# Nanobody variants against a Thalassovita Hpt domain protein

The target was an Hpt domain protein from Thalassovita, possibly one domain of the full protein.

Target sequence: MINWERVQELYTELGAAEFSEVMEQLLDELHPIVEKLQAPDPLTVEADLHRLKSAAMNLGFADLADKCREVERHVQGLNTLHLKDTQEAAAPLHALLQCFDRSISVFDGEWSVHVAA

Starting nanobody, numbered sequentially along the chain: QVQLVESGGGVVQPGRSLRLSCAASGSTFNITLMGWYRQAPGKQRELVASILSIDDSTNYADSVKGRFTISRDNSKNTMYLQMNSLKPEDTAVYYCYAFERPAGTWRLFKGEGYWGQGTQVTVSS

Predicted structure:
């Protein structure tokens, strides 16, 4: 679910005093993208997924990044086949949003044990 | 406040099984995650398994995948860890853990964790 090695790298780099503040800033990069994907724009959905994937990797949300990659490939396939807009991506996008919620819950409940000395 | 009490630890031979139980009491309404951690002598406490309350999705340490199973009963006041094919490396104090946080928030650092007192598991011939 979470890349704890990445999270530990951030904790070591930043130190305890700044870790929580920086993690919230990284999460803030995801918020507007996730909100937009709740009502996806067919013109930008592929780029939005790519941006979300990159931000998830920075935060250490590994399963979210993998899900973004999977949905991104799905959307690219629809475009290649000249299919309709992003309506056929609704179920995969819903699963991605659920993955985001789960990732937050796991991170919040487990981070302190993974970074504790 | 949440109170956690573990049971089911003991001394067993390699290859045998144990089942740990964790009873939660008190204000359990906002518990979003429960889990098992373990600490062997001279080592740091490590995650063994966790389970999310919303959909029972699970997460396991690589060292226990395929051997251990975390579960909850329908009342959601008791969590279990079924430990099969036990190895000497599994010897540790096992701690029940519960975490509460407000539902529906996309913020971090908004919850609180609770620990049990621990139960000893010893795998030795």
């Amino acid at each position: 679910m979470i890349n704890w090695e990445r999270v530990q790298e951030l904790y070591t780099e930043l130190g305890a005093a700044e870790f929580s503040e920086v993690m919230e800033q990284l999460l803030d990069e995801l918020h507007p993208i996730v909100e937009k994907l709740q009502a996806p724009d067919p013109l930008t959905v592929e780029a939005d997924l790519h941006r979300l994937k990159s931000a998830a990797m920075n935060l250490g949300f590994a399963d979210l990044a993998d899900k973004c990659r999977e949905v991104e490939r799905h959307v690219q396939g629809l475009n290649t086949l000249h299919l309709k807009d992003t309506q056929e991506a609704a179920a995969p996008l819903h699963a991605l949003l659920q993955c985001f919620d789960r990732s937050i819950s796991v991170f919040d409940g487990e981070w302190s044990v993974h970074v504790a000395a | 406040q949440v109170q956690l009490v573990e049971s089911g630890g003991g001394v067993v031979q390699p290859g045998r099984s144990l089942r740990l139980s964790c009873a939660a009491s008190g204000s359990t309404f906002n518990i979003t995650l429960m889990g098992w951690y373990r600490q062997a002598p001279g080592k740091q406490r490590e995650l063994v398994a966790s389970i999310l309350s919303i959909d029972d999705s699970t997460n396991y340490a690589d060292s226990v995948k395929g051997r251990f199973t975390i579960s909850r009963d329908n009342s959601k006041n008791t969590m279990y860890l079924q430990m099969n094919s036990l190895k000497p490396e599994d010897t540790a104090v096992y701690y029940c853990y519960a975490f509460e946080r407000p539902a529906g928030t996309w913020r971090l650092f908004k919850g609180e964790g609770y620990w049990g007192q621990g139960t000893q598991v010893t795998v030795s011939s």

All structures here were computed, and every statement about binding rests on a prediction of the interface rather than a measurement.

1. Leu52→Trp and Phe109→Trp together were predicted to destabilize the complex, so the starting design remained the running best. In CDR2, Trp52 still lay against the target's Arg102 but exchanged Val106 for Ser105. In CDR3, Trp109 kept most of the phenylalanine's partners and hydrogen-bonded to target Ser20, while losing Glu24. Binder Arg101 also moved its salt bridge from target Asp108 to Asp101. Either indole may have been too bulky, but their effects were not separated.

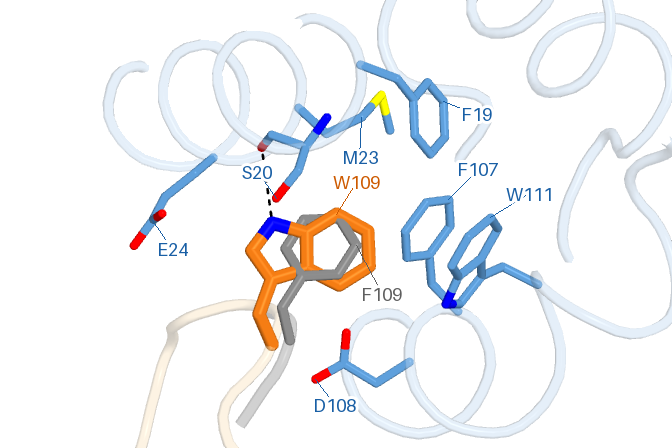
Phe109→Trp, with the old side chain in gray, the new one in orange, and target Phe19, Ser20, Met23, Glu24, Phe107, Asp108 and Trp111 in blue. Throughout, dashed lines are the polar contacts of just the one model drawn; the description keeps to bonds found in a majority of the models.

2. Thr32→Val with Ile54→Val was predicted to stabilize the complex, and both mutations were carried forward. Neither original residue had touched the target consistently. Now Val32 in CDR1 rested on the target's Ser105, and Val54 in CDR2 on its Arg102, although binder Leu33 lost contact with target Glu110. Small nonpolar side chains may have fitted this helix more closely, but neither valine could be credited alone.

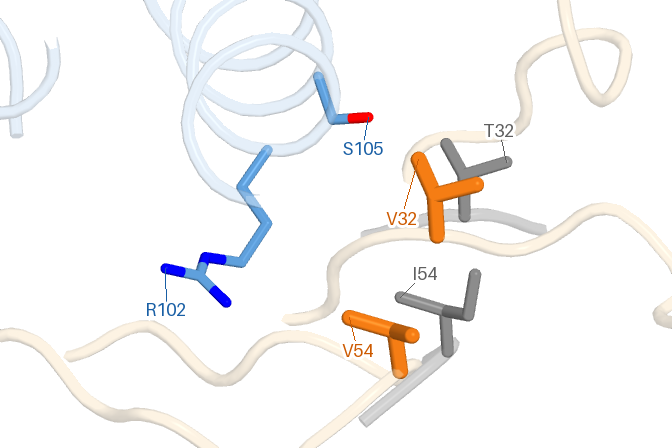
Thr32→Val and Ile54→Val beside target Arg102 and Ser105.

3. Val32→Thr and Leu33→Asn were predicted to destabilize the complex strongly and were discarded. Thr32 only grazed target Ser105, while Asn33 gave up the leucine's packing on target Val106 to contact Ser105 and hydrogen-bond to its backbone. Binder Ser50 lost its hydrogen bond to target Glu110, and binder Val54 left target Arg102. The new polar contact probably did not make up for the lost nonpolar packing.

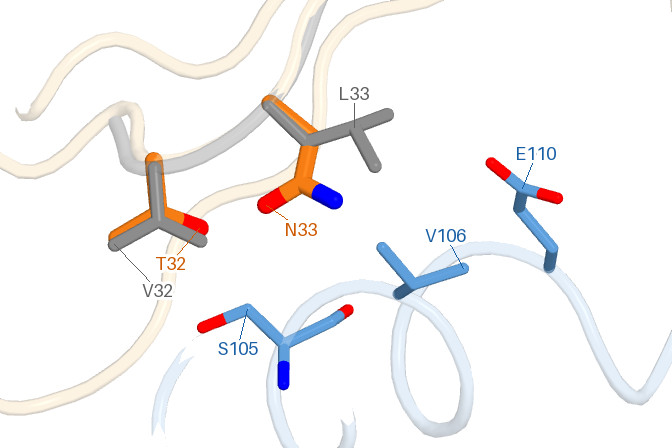
Leu33→Asn and Val32→Thr with target Ser105, Val106 and Glu110.

4. The variant with Asp55→Glu and Trp106→Phe was predicted to stabilize the complex and became the running best. Glu55 preserved the salt bridge to target Arg102. Phe106 kept the backbone hydrogen bond to target His31 and the packing on Val34, Phe100 and Ile104, but its ring lay against Leu97 and Asp101 instead of His31 and Glu35. Binder Arg101 and Gly104 gained hydrogen bonds to target Asp101, while some contacts elsewhere lapsed, including that of binder Val54 with target Arg102. The smaller ring may have sat better in this largely hydrophobic site between helices.

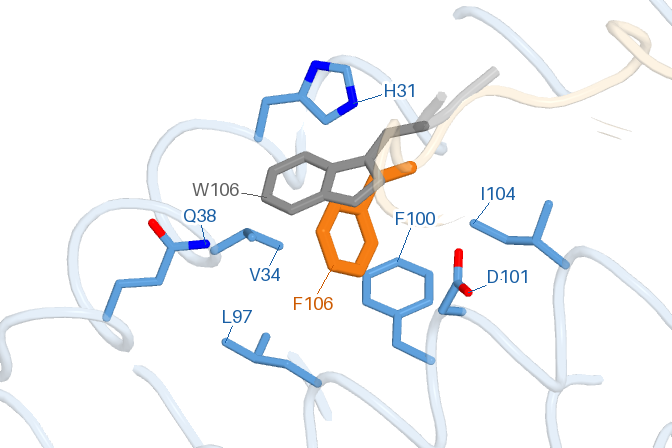
Trp106→Phe among target His31, Val34, Gln38, Leu97, Phe100, Asp101 and Ile104.

5. For Val32→Leu with Phe109→Gly, the prediction was a greatly destabilized complex, and the running best stood. Gly109 retained the backbone hydrogen bond to target Asp108 but had no side chain to cover Ser20, Met23, Glu24, Phe107 and Trp111. Leu32 made only marginal contact with target Ser105. Emptying an aromatic-lined site seemed the likelier cause, though the leucine may have contributed.

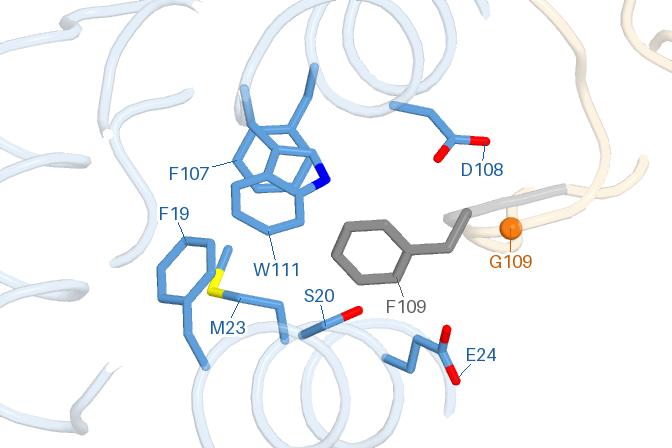
Phe109→Gly with target Phe19, Ser20, Met23, Glu24, Phe107, Asp108 and Trp111.

6. Arg101→Ala and Phe106→Leu were predicted to destabilize the complex severely, and neither was kept. The arginine had formed a salt bridge with target Asp101, hydrogen-bonded to that residue's backbone and to Ser105, and lain along Ile104 and Ser105. Alanine did none of this. Leu106 touched only target His31, leaving the hydrophobic patch around Val34, Leu97 and Phe100. Both losses plausibly mattered.

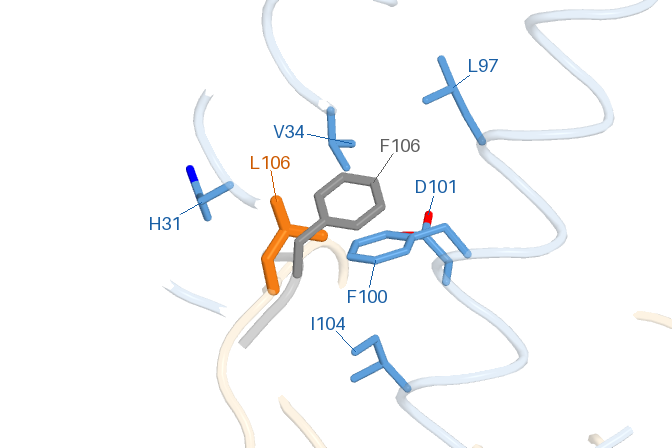
Phe106→Leu near target His31, Val34, Leu97, Phe100, Asp101 and Ile104.

7. Pairing Ser50→His with Arg101→Tyr gave a large predicted destabilization, and the pair was dropped. His50 still hydrogen-bonded to target Glu110 and added contact with Val106. Tyr101 engaged target Asp108 in place of Asp101, Ile104 and Ser105, and binder Gly104 and Phe106 lost their backbone hydrogen bonds to the target. A neutral ring could not reproduce the salt bridge and may have unsettled the loop, although the histidine's share was unknown.

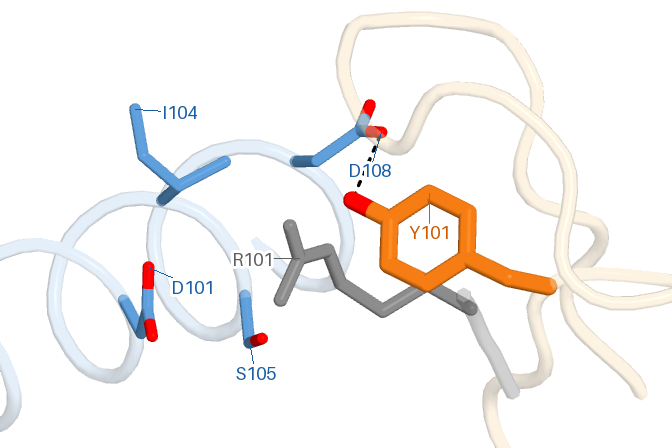
Arg101→Tyr alongside target Asp101, Ile104, Ser105 and Asp108.

8. Leu52→Thr and Phe109→Tyr were predicted to destabilize the complex greatly, leaving the running best unchanged. The variant could not be placed reliably on the target, so no new contacts could explain the result. Threonine may have been too short and polar to replace leucine against target Arg102 and Val106, or the tyrosine hydroxyl may have fitted poorly near target Met23, Phe107 and Trp111.

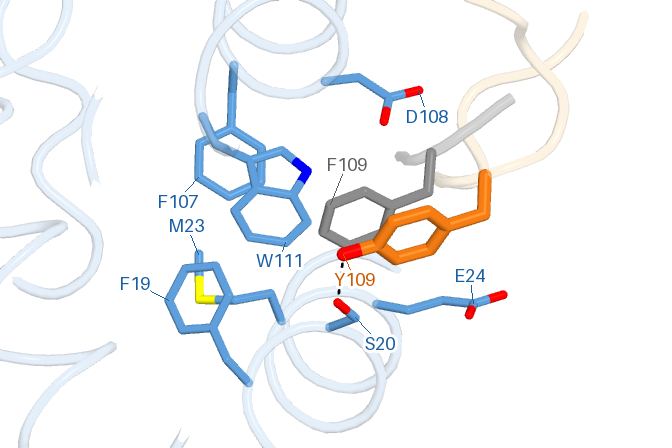
Phe109→Tyr shown with target Phe19, Ser20, Met23, Glu24, Phe107, Asp108 and Trp111.

9. Lys110→Thr alone was predicted to stabilize the complex and joined the running best. The lysine had only brushed target Glu24 and Asp108, whereas Thr110 made a backbone hydrogen bond to Asp108, as lysine had in the starting design. Because that bond did not use the binder's side chain, the benefit may have been indirect, with a short, polar residue supporting a favorable loop shape.

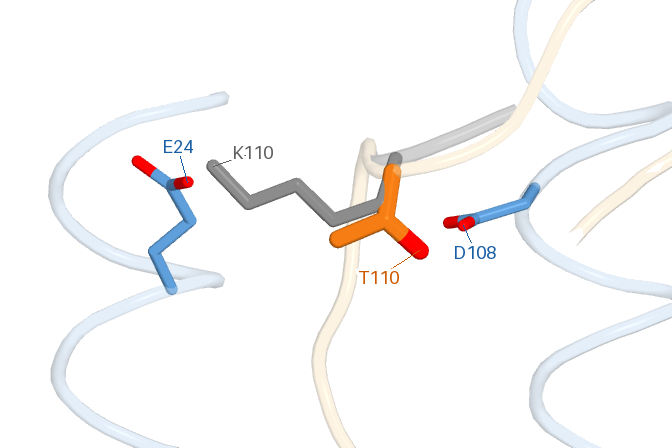
Lys110→Thr next to target Glu24 and Asp108.

10. The reversion Phe106→Trp was predicted to destabilize the complex, so phenylalanine stayed. The indole again lay against target His31 and Glu35 rather than Leu97 and Asp101, and binder Arg107 lost its salt bridge to target Asp28. Added contacts from binder Phe109 and Gly111 did not compensate. This single mutation supported the idea that the smaller ring had helped in variant 4.

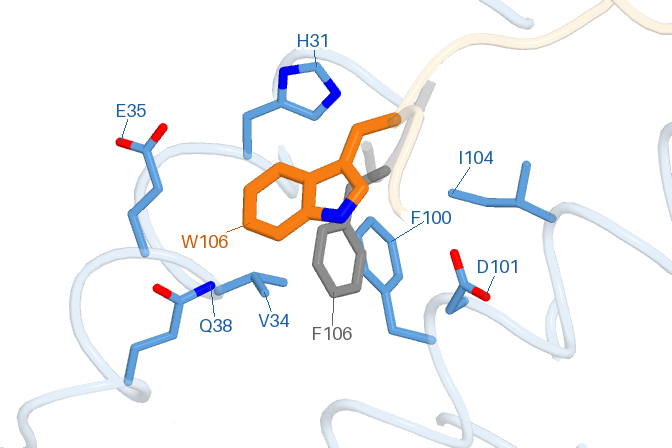
Phe106→Trp among target His31, Val34, Glu35, Gln38, Phe100, Asp101 and Ile104.

11. With Glu55→Trp, the complex was predicted to be destabilized, and glutamate was retained. Tryptophan kept contact with target Arg102 and reached Gln98, but the salt bridge to Arg102 disappeared. A complementary charge appeared to be worth more here than a broader contact surface.

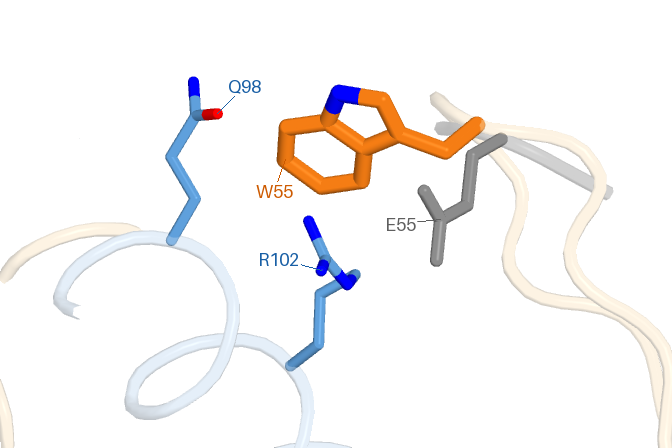
Glu55→Trp beside target Gln98 and Arg102.

12. Leu52→Ala was predicted to destabilize the complex sharply and was not adopted. Alanine still touched target Arg102 but no longer reached Val106, which binder Leu33 contacted instead. Farther away, binder Phe106 lost its packing against target Val34 and Leu97. This suggested that the leucine both covered a nonpolar spot and helped seat the nanobody as a whole.

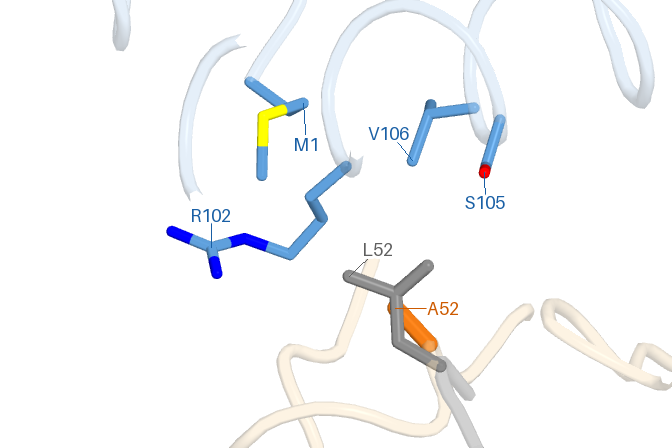
Leu52→Ala with target Met1, Arg102, Ser105 and Val106.

13. Phe99→Gln combined with Gly104→Arg was predicted to destabilize the complex heavily, and both were set aside. In the running best, Phe99 had lain over target Asp108 and Gly109, and the backbone of Gly104 had hydrogen-bonded to target Asp101. No dependable binding arrangement emerged for the variant. Removing the flat ring or crowding the loop at its glycine could each have been responsible.

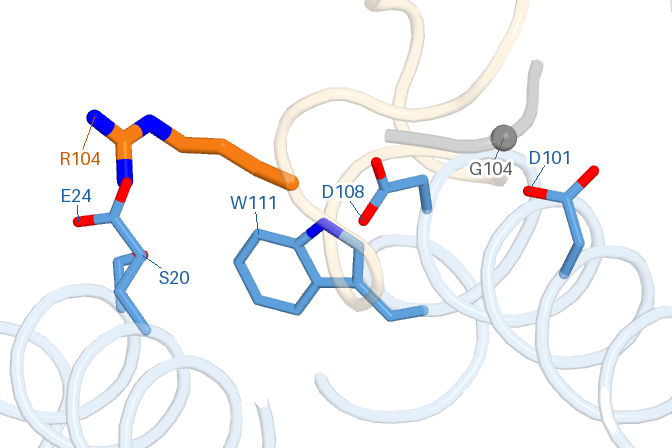
Gly104→Arg, with the variant overlaid on the earlier design's pose, and target Ser20, Glu24, Asp101, Asp108 and Trp111.

14. On its own, Arg101→Ala was predicted to destabilize the complex, so arginine remained. Its interactions with target Asp101, Ile104 and Ser105 vanished while the other contacts held, pointing to a direct contribution from this side chain. The penalty was smaller than in variant 6, suggesting that Phe106→Leu had added to the cost there, although that variant also lacked Thr110.

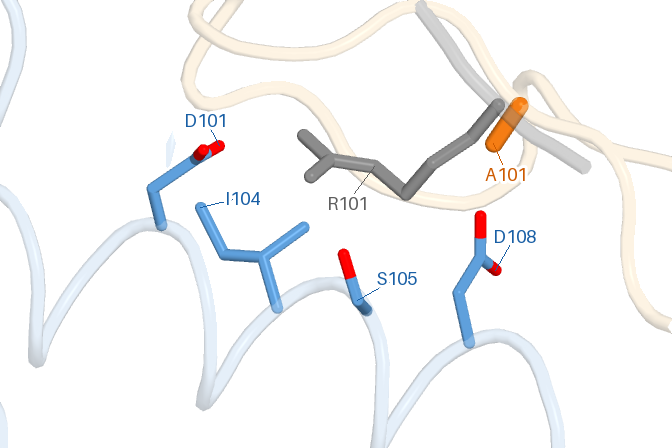
Arg101→Ala near target Asp101, Ile104, Ser105 and Asp108.

15. Thr110→Ile led to a strongly destabilized complex in the prediction, and threonine was kept. The backbone hydrogen bond to target Asp108 survived, so that bond alone could not explain threonine's advantage. Binder Arg101, however, left target Asp101 and Ile104 for a salt bridge with Asp108. The larger, nonpolar isoleucine may have rearranged CDR3, though the contacts did not fully account for so large an effect.

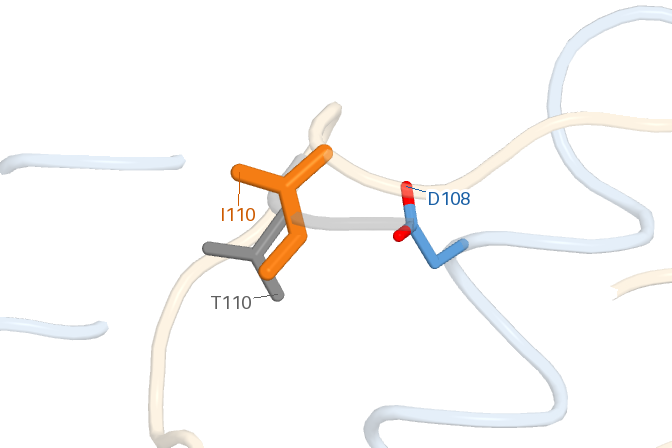
Thr110→Ile next to target Asp108.

16. Tyr97→Gln and Phe99→Arg were predicted to destabilize the complex greatly and were not carried forward. Both aromatic rings had rested on target Gly109, with the tyrosine also hydrogen-bonding to its backbone. The variant's placement was too uncertain to assign contacts. A glycine leaves a helix surface open to flat rings, and flexible polar side chains were probably poor substitutes.

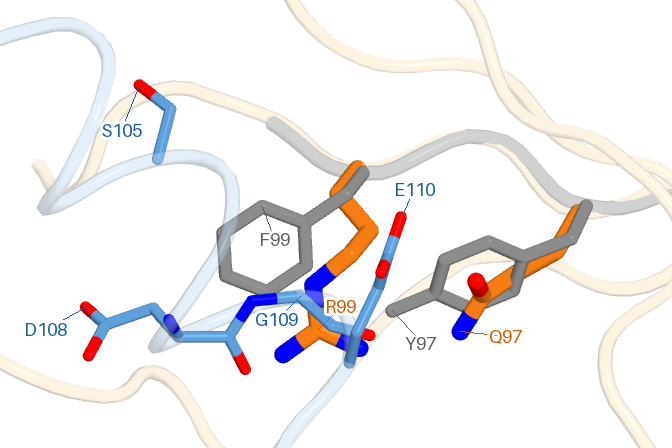
Phe99→Arg and Tyr97→Gln, with the variant overlaid on the earlier design's pose, and target Ser105, Asp108, Gly109 and Glu110.

The best design overall was variant 9, which carried Thr32→Val, Ile54→Val, Asp55→Glu, Trp106→Phe and Lys110→Thr. Its interface was modelled with confidence, and its complex was predicted to be far more stable than the starting one.

Final sequence: QVQLVESGGGVVQPGRSLRLSCAASGSTFNIVLMGWYRQAPGKQRELVASILSVEDSTNYADSVKGRFTISRDNSKNTMYLQMNSLKPEDTAVYYCYAFERPAGTFRLFTGEGYWGQGTQVTVSS

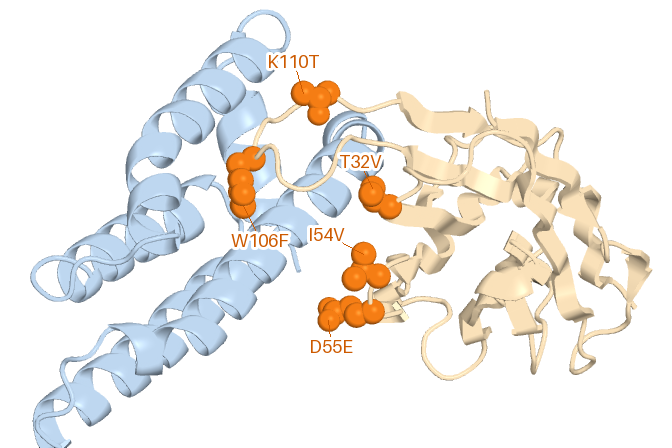
The whole final complex, with the target in pale blue, the binder in pale orange and the side chains that differ from the start as orange spheres.

The predictions favored a binder whose CDR3 laid hydrophobic side chains against the target's helices. Phenylalanine was preferred at binder position 106, facing target Val34, Leu97, Phe100 and Ile104. Binder Leu108 and Phe109 covered the area around target Met23 and Phe107, and binder Tyr97 and Phe99 covered target Gly109. Around this core, the favored side chains were arginine at 101 opposite target Asp101, an acidic residue at 55 opposite target Arg102, leucine at 52 against target Val106, and threonine at 110. Nonpolar Val32, Leu33 and Val54 also belonged to the best design, though none was tested alone.

The predictions disfavored tryptophan at binder positions 55 and 106, alanine at 52 and 101, and isoleucine at 110. Every variant that replaced the binder's Tyr97, Phe99 or Phe109 also fared worse, always as part of a double mutation. In general, they favored side chains matched to each site in size and charge over added bulk.